A phenylalanine in a loop of the target, with a second phenylalanine right beside it, is the most distinctive residue of this site. The target is a DUF1798 domain-containing protein from Alkalihalobacillus, possibly just one domain of it, and the binder is a 65-residue minibinder. Everything said here about structures and binding comes from computation, with nothing measured.

Target sequence: MTEEQLQQLRDVNKALRDKNEFAHDFFVHKARQEGYEPDFFGKVKPFTDEVTELTALWERLVESFVREYKPNQLYANQITQTVDNFETVAIKSFYGNTSLKRQLETFKSIKYVLSQVDEALNNLTN

Starting binder: SISEEEFLEIVRDQAKKRGIPVSESSFEYVFALYEELTKKEGVPKEEIREELKRYVRILLADDDD

This is the structural model for those sequences.
């Protein structure tokens, strides 16, 4: 991987952490409120399209990273699971009938993998 | 536009693939989505179909009691 590709991975990993945090906050504080109705064209589609683009780039870059550097505690199956988890989280976080417990566990699982990617990238510089 | 019959076929197909029952609240959400997609001006029929498949698949899945 080039230095530019490694920087792209840092940037997209941060962008996805921000998306996961937004989804968590929106689900807990907005989507679950009585009387809230999803705003598909105003909120749901723009967010999910953005997450889809970011996860596609992230998946390519992190797969290359894992293949080349073989970092500790970051594995190929976690990459696939995180992409699937983001697809679910990005959509379901706008819908108040979604299980609270399951959704919170999914946000946490995503956060863990993204933190492992950041940690592995930081280990390259030191 | 996508007819109501075609929408219901998409819902049945996604529910069948997942082997899950469709809750009343989940159906209400996917039906509201269908209405928004069909009312939006300038959205091609093929795009409406793909968006329905994408969102219905997720919104019907993993809704355990």
């Amino acid at each position: 991987m080039t230095e530019e590709q490694l920087q792209q991975l840092r940037d997209v990993n941060k962008a996805l952490r921000d998306k996961n945090e937004f989804a968590h906050d929106f689900f807990v504080h907005k989507a679950r409120q009585e009387g809230y109705e999803p705003d598909f064209f105003g909120k749901v589609k723009p967010f999910t399209d953005e997450v889809t683009e970011l996860t596609a780039l992230w998946e390519r870059l992190v797969e290359s990273f894992v293949r080349e550097y073989k970092p500790n505690q970051l594995y190929a199956n976690q990459i696939t699971q995180t992409v699937d988890n983001f697809e679910t989280v990005a959509i379901k976080s706008f819908y108040g009938n979604t299980s609270l417990k399951r959704q919170l566990e999914t946000f946490k699982s995503i956060k863990y993998v993204l933190s492992q990617v950041d940690e592995a990238l930081n280990n390259l510089t030191n | 536009s996508i007819s109501e019959e075609e929408f219901l076929e998409i819902v049945r197909d996604q529910a069948k693939k997942r082997g899950i029952p469709v809750s009343e609240s989940s159906f209400e959400y996917v039906f509201a989505l269908y209405e928004e997609l069909t009312k939006k001006e300038g959205v091609p029929k093929e795009e409406i179909r793909e968006e329905l498949k994408r969102y219905v698949r997720i919104l019907l899945a993993d809704d355990d009691d």

The binder's second helix runs from the target's Asn97 and Tyr95 to that aromatic pair, Phe40 and Phe41. Its third helix lies across the target's Val44, Thr48 and Ile91, among charged neighbours such as Lys45, Asp49 and Glu87, and its acidic tail passes the target's Lys92. Each mutant is compared with the parent, the best design at that point. All changes are in the binder.

## Mutant 1: S25R and E47Y

Together, S25R and E47Y seem to do nothing to predicted binding. The binder's Ser25 hydrogen-bonds to the target's Asn97. Arginine stays against that residue but bonds to the Gly96 backbone instead. Tyr47 rests on the target's Lys45, which glutamate only grazed. One hydrogen bond replaces another, and the parent stays.

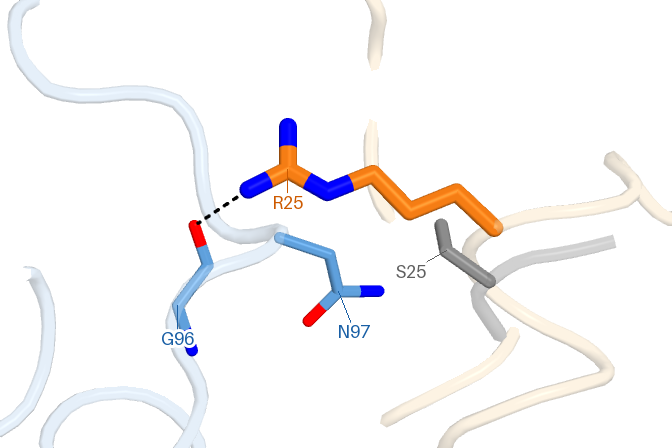
S25R beside the target's Gly96 and Asn97, with the old side chain gray, the new one orange and target residues blue. Each close-up shows one of several predicted models, with close polar atoms joined by dashes; the text follows the consensus of the predictions, so the two can differ.

## Mutant 2: S25A and D63A

In this binder, S25A with D63A sharply reduces predicted binding. The alanines give up the hydrogen bond to the target's Asn97 and the salt bridge to its Lys92. The binder's Ser26 and Tyr29 also lose contacts, and new ones around the target's phenylalanines do not compensate. This end of the interface appears to loosen, though neither change can be blamed alone.

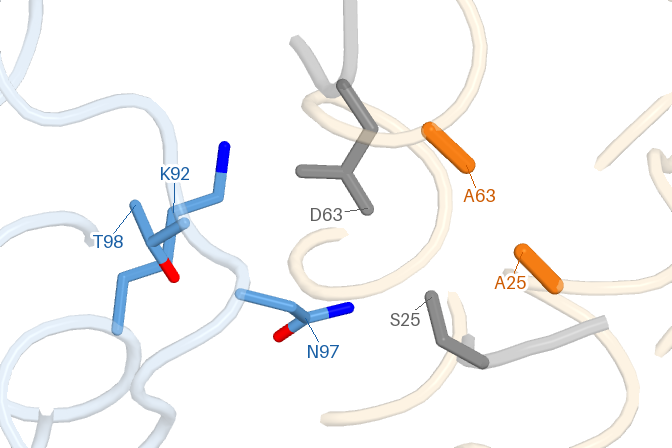
D63A and S25A with the target's Lys92, Asn97 and Thr98.

## Mutant 3: Y29D

The Y29D variant is predicted to associate far less readily than the parent. The binder's Tyr29 lies against the target's Pro38, Tyr95 and Asn97, spanning two loops. With aspartate, the binder cannot be placed reliably. A short, charged side chain presumably cannot cover a surface that suits a broad ring.

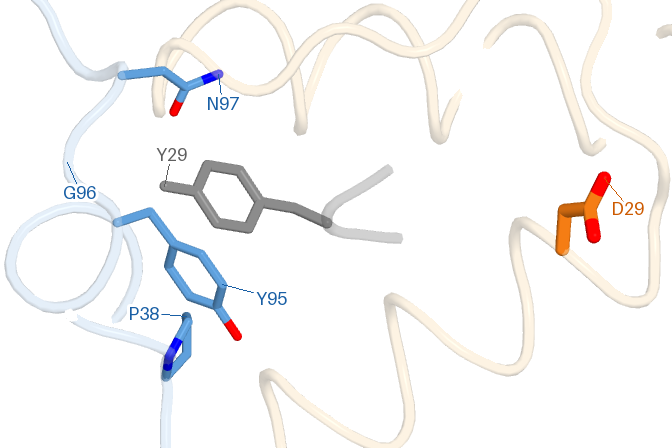
Y29D laid onto the parent's pose, with the target's Pro38, Tyr95, Gly96 and Asn97.

## Mutant 4: A61V

For A61V, computed binding is on par with the parent's. The binder's residue 61 hydrogen-bonds to the target's Lys92 through its backbone, which valine does equally well. The binder's Ile58 picks up a contact with the target's Thr88, to no evident benefit, and the change is not kept.

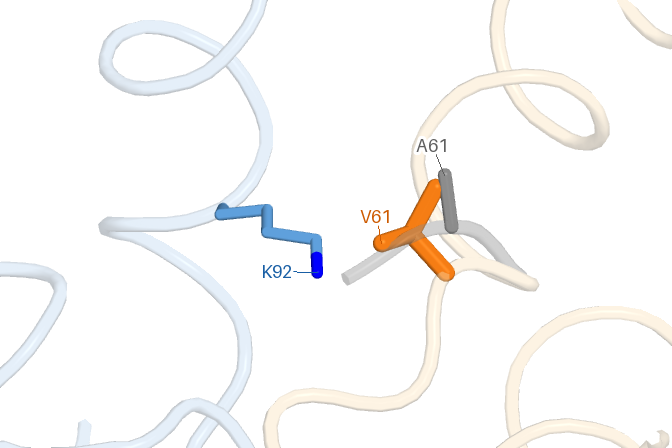
A61V next to the target's Lys92.

## Mutant 5: L37Q

The L37Q change seems to hurt predicted binding badly. The binder's Leu37 nestles against the target's Phe40 and Phe41, and with glutamine no dependable binding arrangement emerges. The two side chains are of similar size, so polarity is the likely problem: an amide gives up water reluctantly to sit against nonpolar rings.

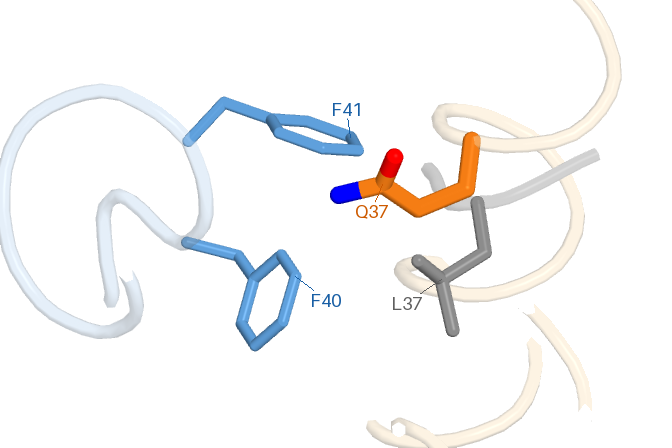
L37Q laid onto the parent's pose, beside the target's Phe40 and Phe41.

## Mutant 6: L59M

Here, L59M reduces predicted binding. The binder's Leu59 touches both Ile91 and Tyr95 of the target, whereas methionine keeps only the tyrosine. Both residues are hydrophobic, so shape probably matters, with leucine's fork filling this corner better than a flexible, unbranched chain.

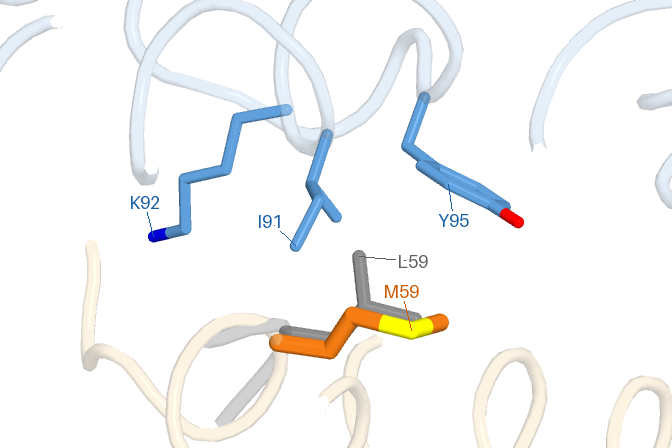
L59M with the target's Ile91, Lys92 and Tyr95.

## Mutant 7: Y55L and D64N

The variant with Y55L and D64N is expected to associate much less readily than the parent. The binder's Tyr55 sits among the target's Phe40, Val44, Thr48 and Ile91, and hydrogen-bonds to Thr48. Leucine retains only Phe40 and Ile91, and the binder's hold on Asn97 slackens too. Residue 64 makes no lasting contact either way, so the lost tyrosine is the likelier cause, though it is not isolated.

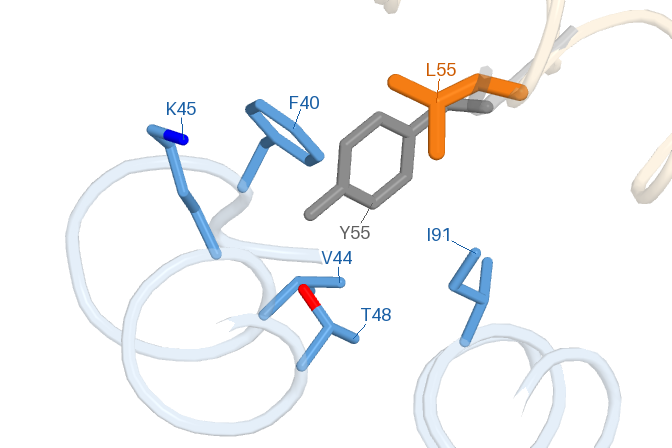
Y55L among the target's Phe40, Val44, Lys45, Thr48 and Ile91.

## Mutant 8: D64R

With D64R, modelled binding is about level with the parent's. Neither aspartate nor arginine engages the target steadily, which probably explains why reversing the charge matters so little. The binder's Ser26 loses its hydrogen bond to the target's Asn97 and Ser25 sits less snugly there, without apparent cost. The parent stays.

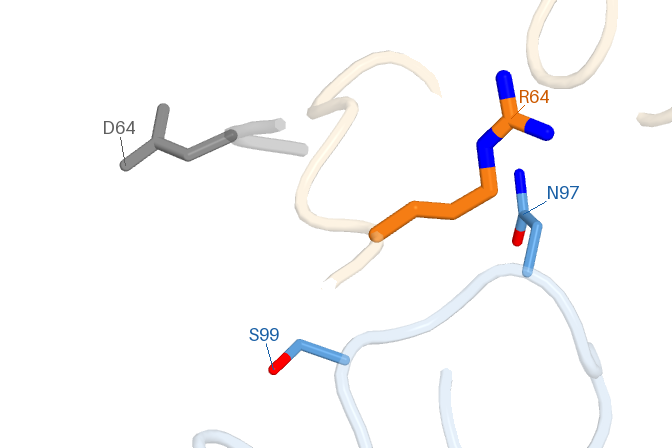
D64R, with the parent laid onto the new pose, and the target's Asn97 and Ser99.

## Mutant 9: I58L and D64N

The I58L and D64N changes seem to do serious harm to predicted binding. The binder's Ile58 rests against the target's Glu87, Ile91 and Lys92, and leucine loses Lys92. Asn64 again stays clear of the target. Since position 64 tolerates arginine, I suspect the shifted branch point at 58, although asparagine is never tested alone and the contact differences are modest for so large a drop.

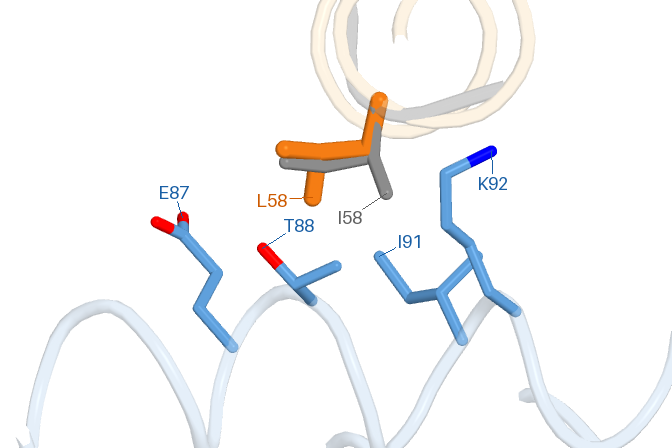
I58L with the target's Glu87, Thr88, Ile91 and Lys92.

## Mutant 10: D64S

In this binder, D64S does not appreciably alter predicted binding. Serine just brushes the target's Asn97 and Ser99, where aspartate had no steady partner, and the binder's Glu36 gains a contact with the target's Phe41. Position 64 again looks peripheral, and the change is dropped.

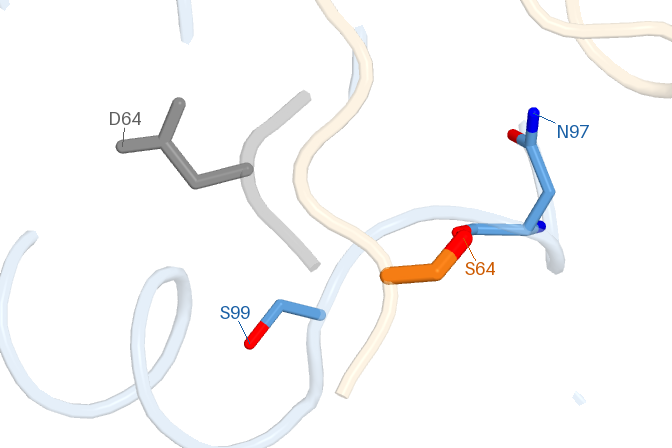
D64S, with the parent laid onto the new pose, near the target's Asn97 and Ser99.

## Mutant 11: L37E and D63Q

The variant carrying L37E and D63Q is predicted to associate far less readily, and its position on the target is uncertain. Glutamate would put a charge where leucine meets the target's Phe40 and Phe41, while glutamine cannot form the salt bridge to its Lys92. Given the result with L37Q, the change at 37 could plausibly account for the loss by itself.

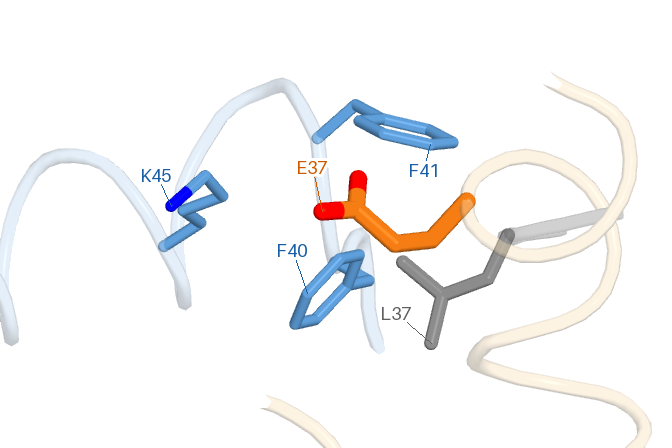
L37E with the target's Phe40, Phe41 and Lys45.

## Mutant 12: L33W and D62E

For L33W with D62E, computed binding is much weaker than the parent's, and no trustworthy complex results. The binder's Leu33 lies against the target's Phe40, while Asp62 only skims its Lys92 and Arg102. Tryptophan may be too bulky beside the phenylalanine. The longer acid looks the milder change, but the two cannot be separated.

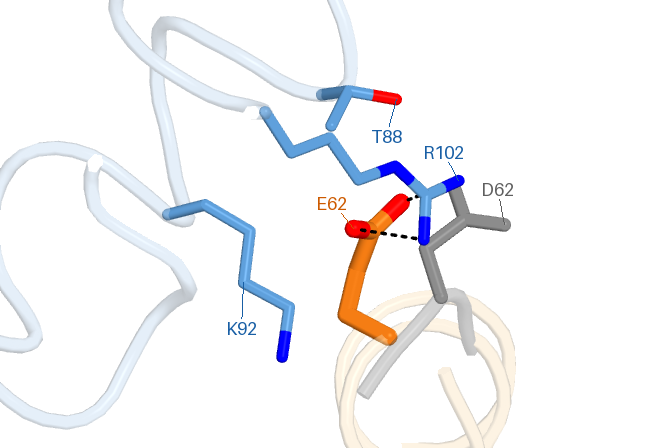
D62E near the target's Thr88, Lys92 and Arg102.

## Mutant 13: S26L

The S26L change seems to hurt predicted binding. Serine's hydrogen bond to the target's Asn97 gives way to a glancing contact with Thr98. The binder's Ser25 loses its bond to Asn97 as well, while Tyr29 and Arg54 rearrange their polar contacts. D64R shed the Ser26 bond harmlessly, so the cost more likely reflects the wider disturbance from a bulky, nonpolar group beside this polar loop.

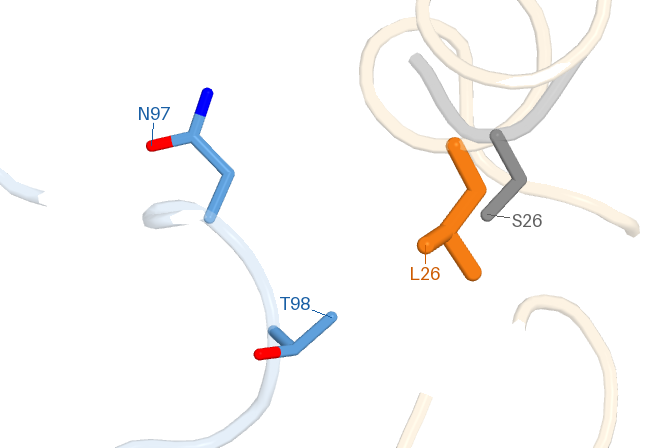
S26L beside the target's Asn97 and Thr98.

## Mutant 14: E36Q

In this binder, E36Q boosts predicted binding. The binder's Glu36 leans on the target's Phe40 but brings a negative charge close to its Asp39. Glutamine keeps the ring contact, removes the like charge and hydrogen-bonds to the Phe40 backbone. That apparently outweighs a lost bond between the binder's Arg54 and the target's Thr48 backbone. E36Q is carried forward into the new parent.

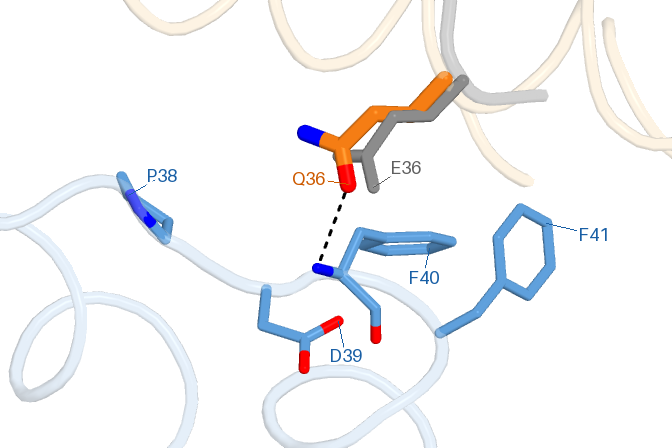
E36Q with the target's Pro38, Asp39, Phe40 and Phe41.

## Mutant 15: Y29D and A61K

The variant with Y29D and A61K is expected to associate far less readily than the new parent. Asp29 loses all of tyrosine's contacts with the target's Pro38, Tyr95, Gly96 and Asn97, and the binder's Ser25 and Ser26 let go of Asn97 too. Lys61 makes a backbone hydrogen bond to the target's Lys92, which alanine scarcely reaches in this parent. Y29D was damaging alone and is probably responsible again.

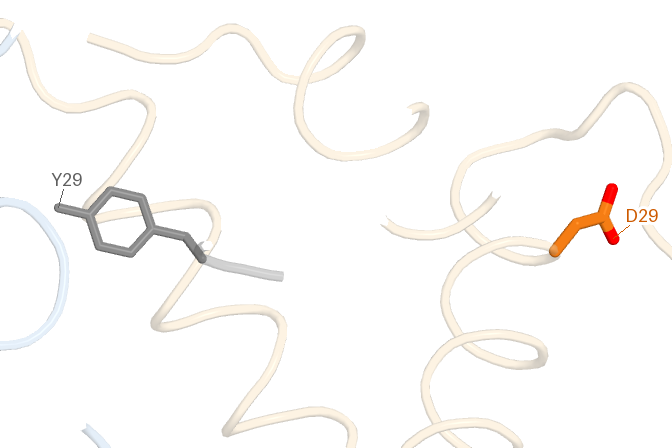
Y29D, with the parent laid onto the new pose and no target residue close enough to be drawn.

## Mutant 16: I58V and D63A

With I58V and D63A, modelled binding is on par with the parent's, so neither is kept. Valine holds the target's Ile91 and Lys92 and trades Glu87 for Thr88. Like isoleucine, and unlike leucine, it branches at the beta carbon, which may be what this spot suits. Ala63 gives up the salt bridge to the target's Lys92 and the contact with Thr98. That bridge looks dispensable here, which turns suspicion toward S25A in mutant 2.

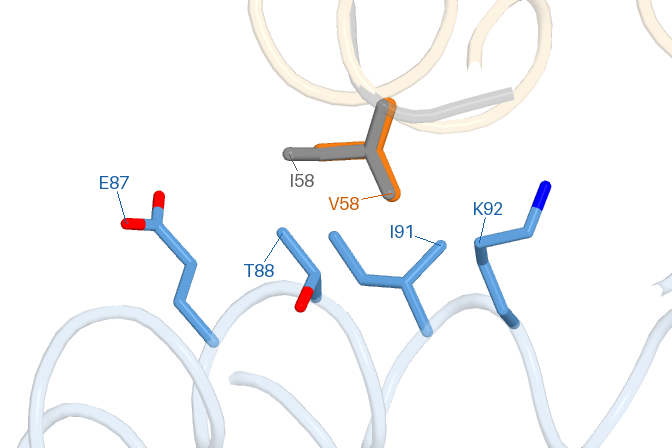
I58V with the target's Glu87, Thr88, Ile91 and Lys92.

## Mutant 17: I2F and E51L

The I2F and E51L changes seem to help predicted binding. The binder's Glu51 forms a salt bridge with the target's Lys45. Leucine instead lies against that lysine and Phe40, extending the nonpolar cover of the ring. Elsewhere, the binder's Asp62 gains a salt bridge to the target's Arg102, and Arg54 no longer crowds Lys45 with a like charge. Residue 2 has no steady target contact, so E51L is the likelier contributor, though it is not isolated. Both changes join the parent.

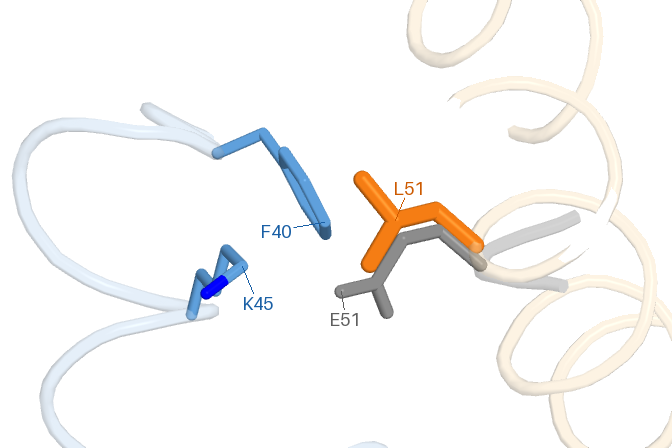
E51L with the target's Phe40 and Lys45.

## Mutant 18: L37V and A61K

In this binder, L37V with A61K leaves predicted binding essentially unaltered. Valine still touches the target's Phe40 and Phe41, consistent with position 37 needing a nonpolar residue more than leucine itself. Lys61 forms a salt bridge with the target's Asp84 and hydrogen bonds with Thr88 and Lys92, but the binder's Tyr55 loses its bond to Thr48, and Asp62 its bridge to Arg102. Gains and losses may cancel, and the parent stays.

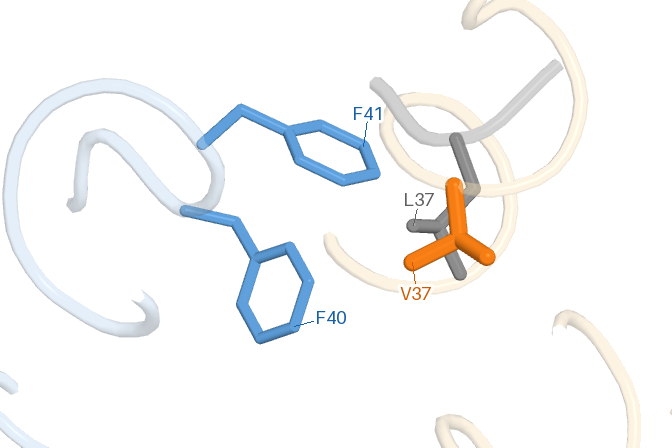
L37V against the target's Phe40 and Phe41.

## The resulting design

The best design is mutant 17, which carries I2F, E36Q and E51L. It is predicted to bind better than the starting binder, with a confidently modelled interface.

Final binder: SFSEEEFLEIVRDQAKKRGIPVSESSFEYVFALYEQLTKKEGVPKEEIRELLKRYVRILLADDDD

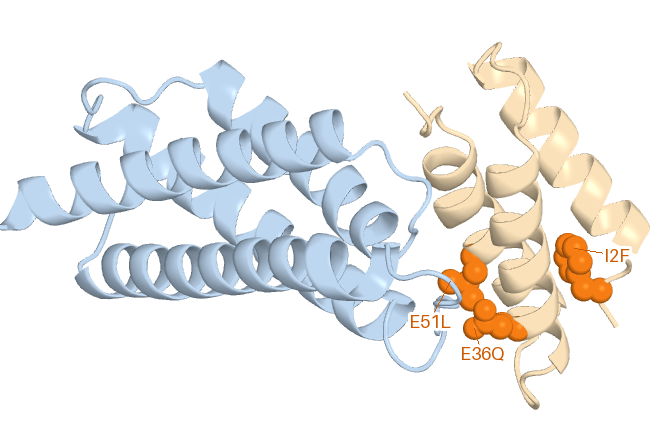
The whole final complex, with the target pale blue, the binder pale orange and side chains that differ from the start as orange spheres.

## What this target wants

The predictions favor a nonpolar cradle for the target's Phe40 and Phe41, built from the binder's Leu33, Leu51 and a leucine or valine at 37. At its rim, position 36 does better with a neutral amide that bonds to the target's backbone than with an acid near Asp39.

They also favor keeping both binder tyrosines, Tyr29 across the target's Pro38 and Tyr95, and Tyr55 between its Phe40, Thr48 and Ile91. Around the target's Ile91, shape appears to count: a beta-branched residue at binder position 58, and leucine rather than methionine at 59. Facing the target's Asn97, the binder's 25 and 26 are best left able to hydrogen-bond. Its Arg54 and Arg57 pair with the target's Asp49 and Glu87 but are untested, while 61, 63 and 64 look fairly permissive.

The predictions argue most clearly against a polar residue at binder position 37, aspartate at 29 and leucine at 26. Tryptophan at 33, leucine at 55 or 58, and alanine at 25 are also suspect, though each is seen only alongside another change.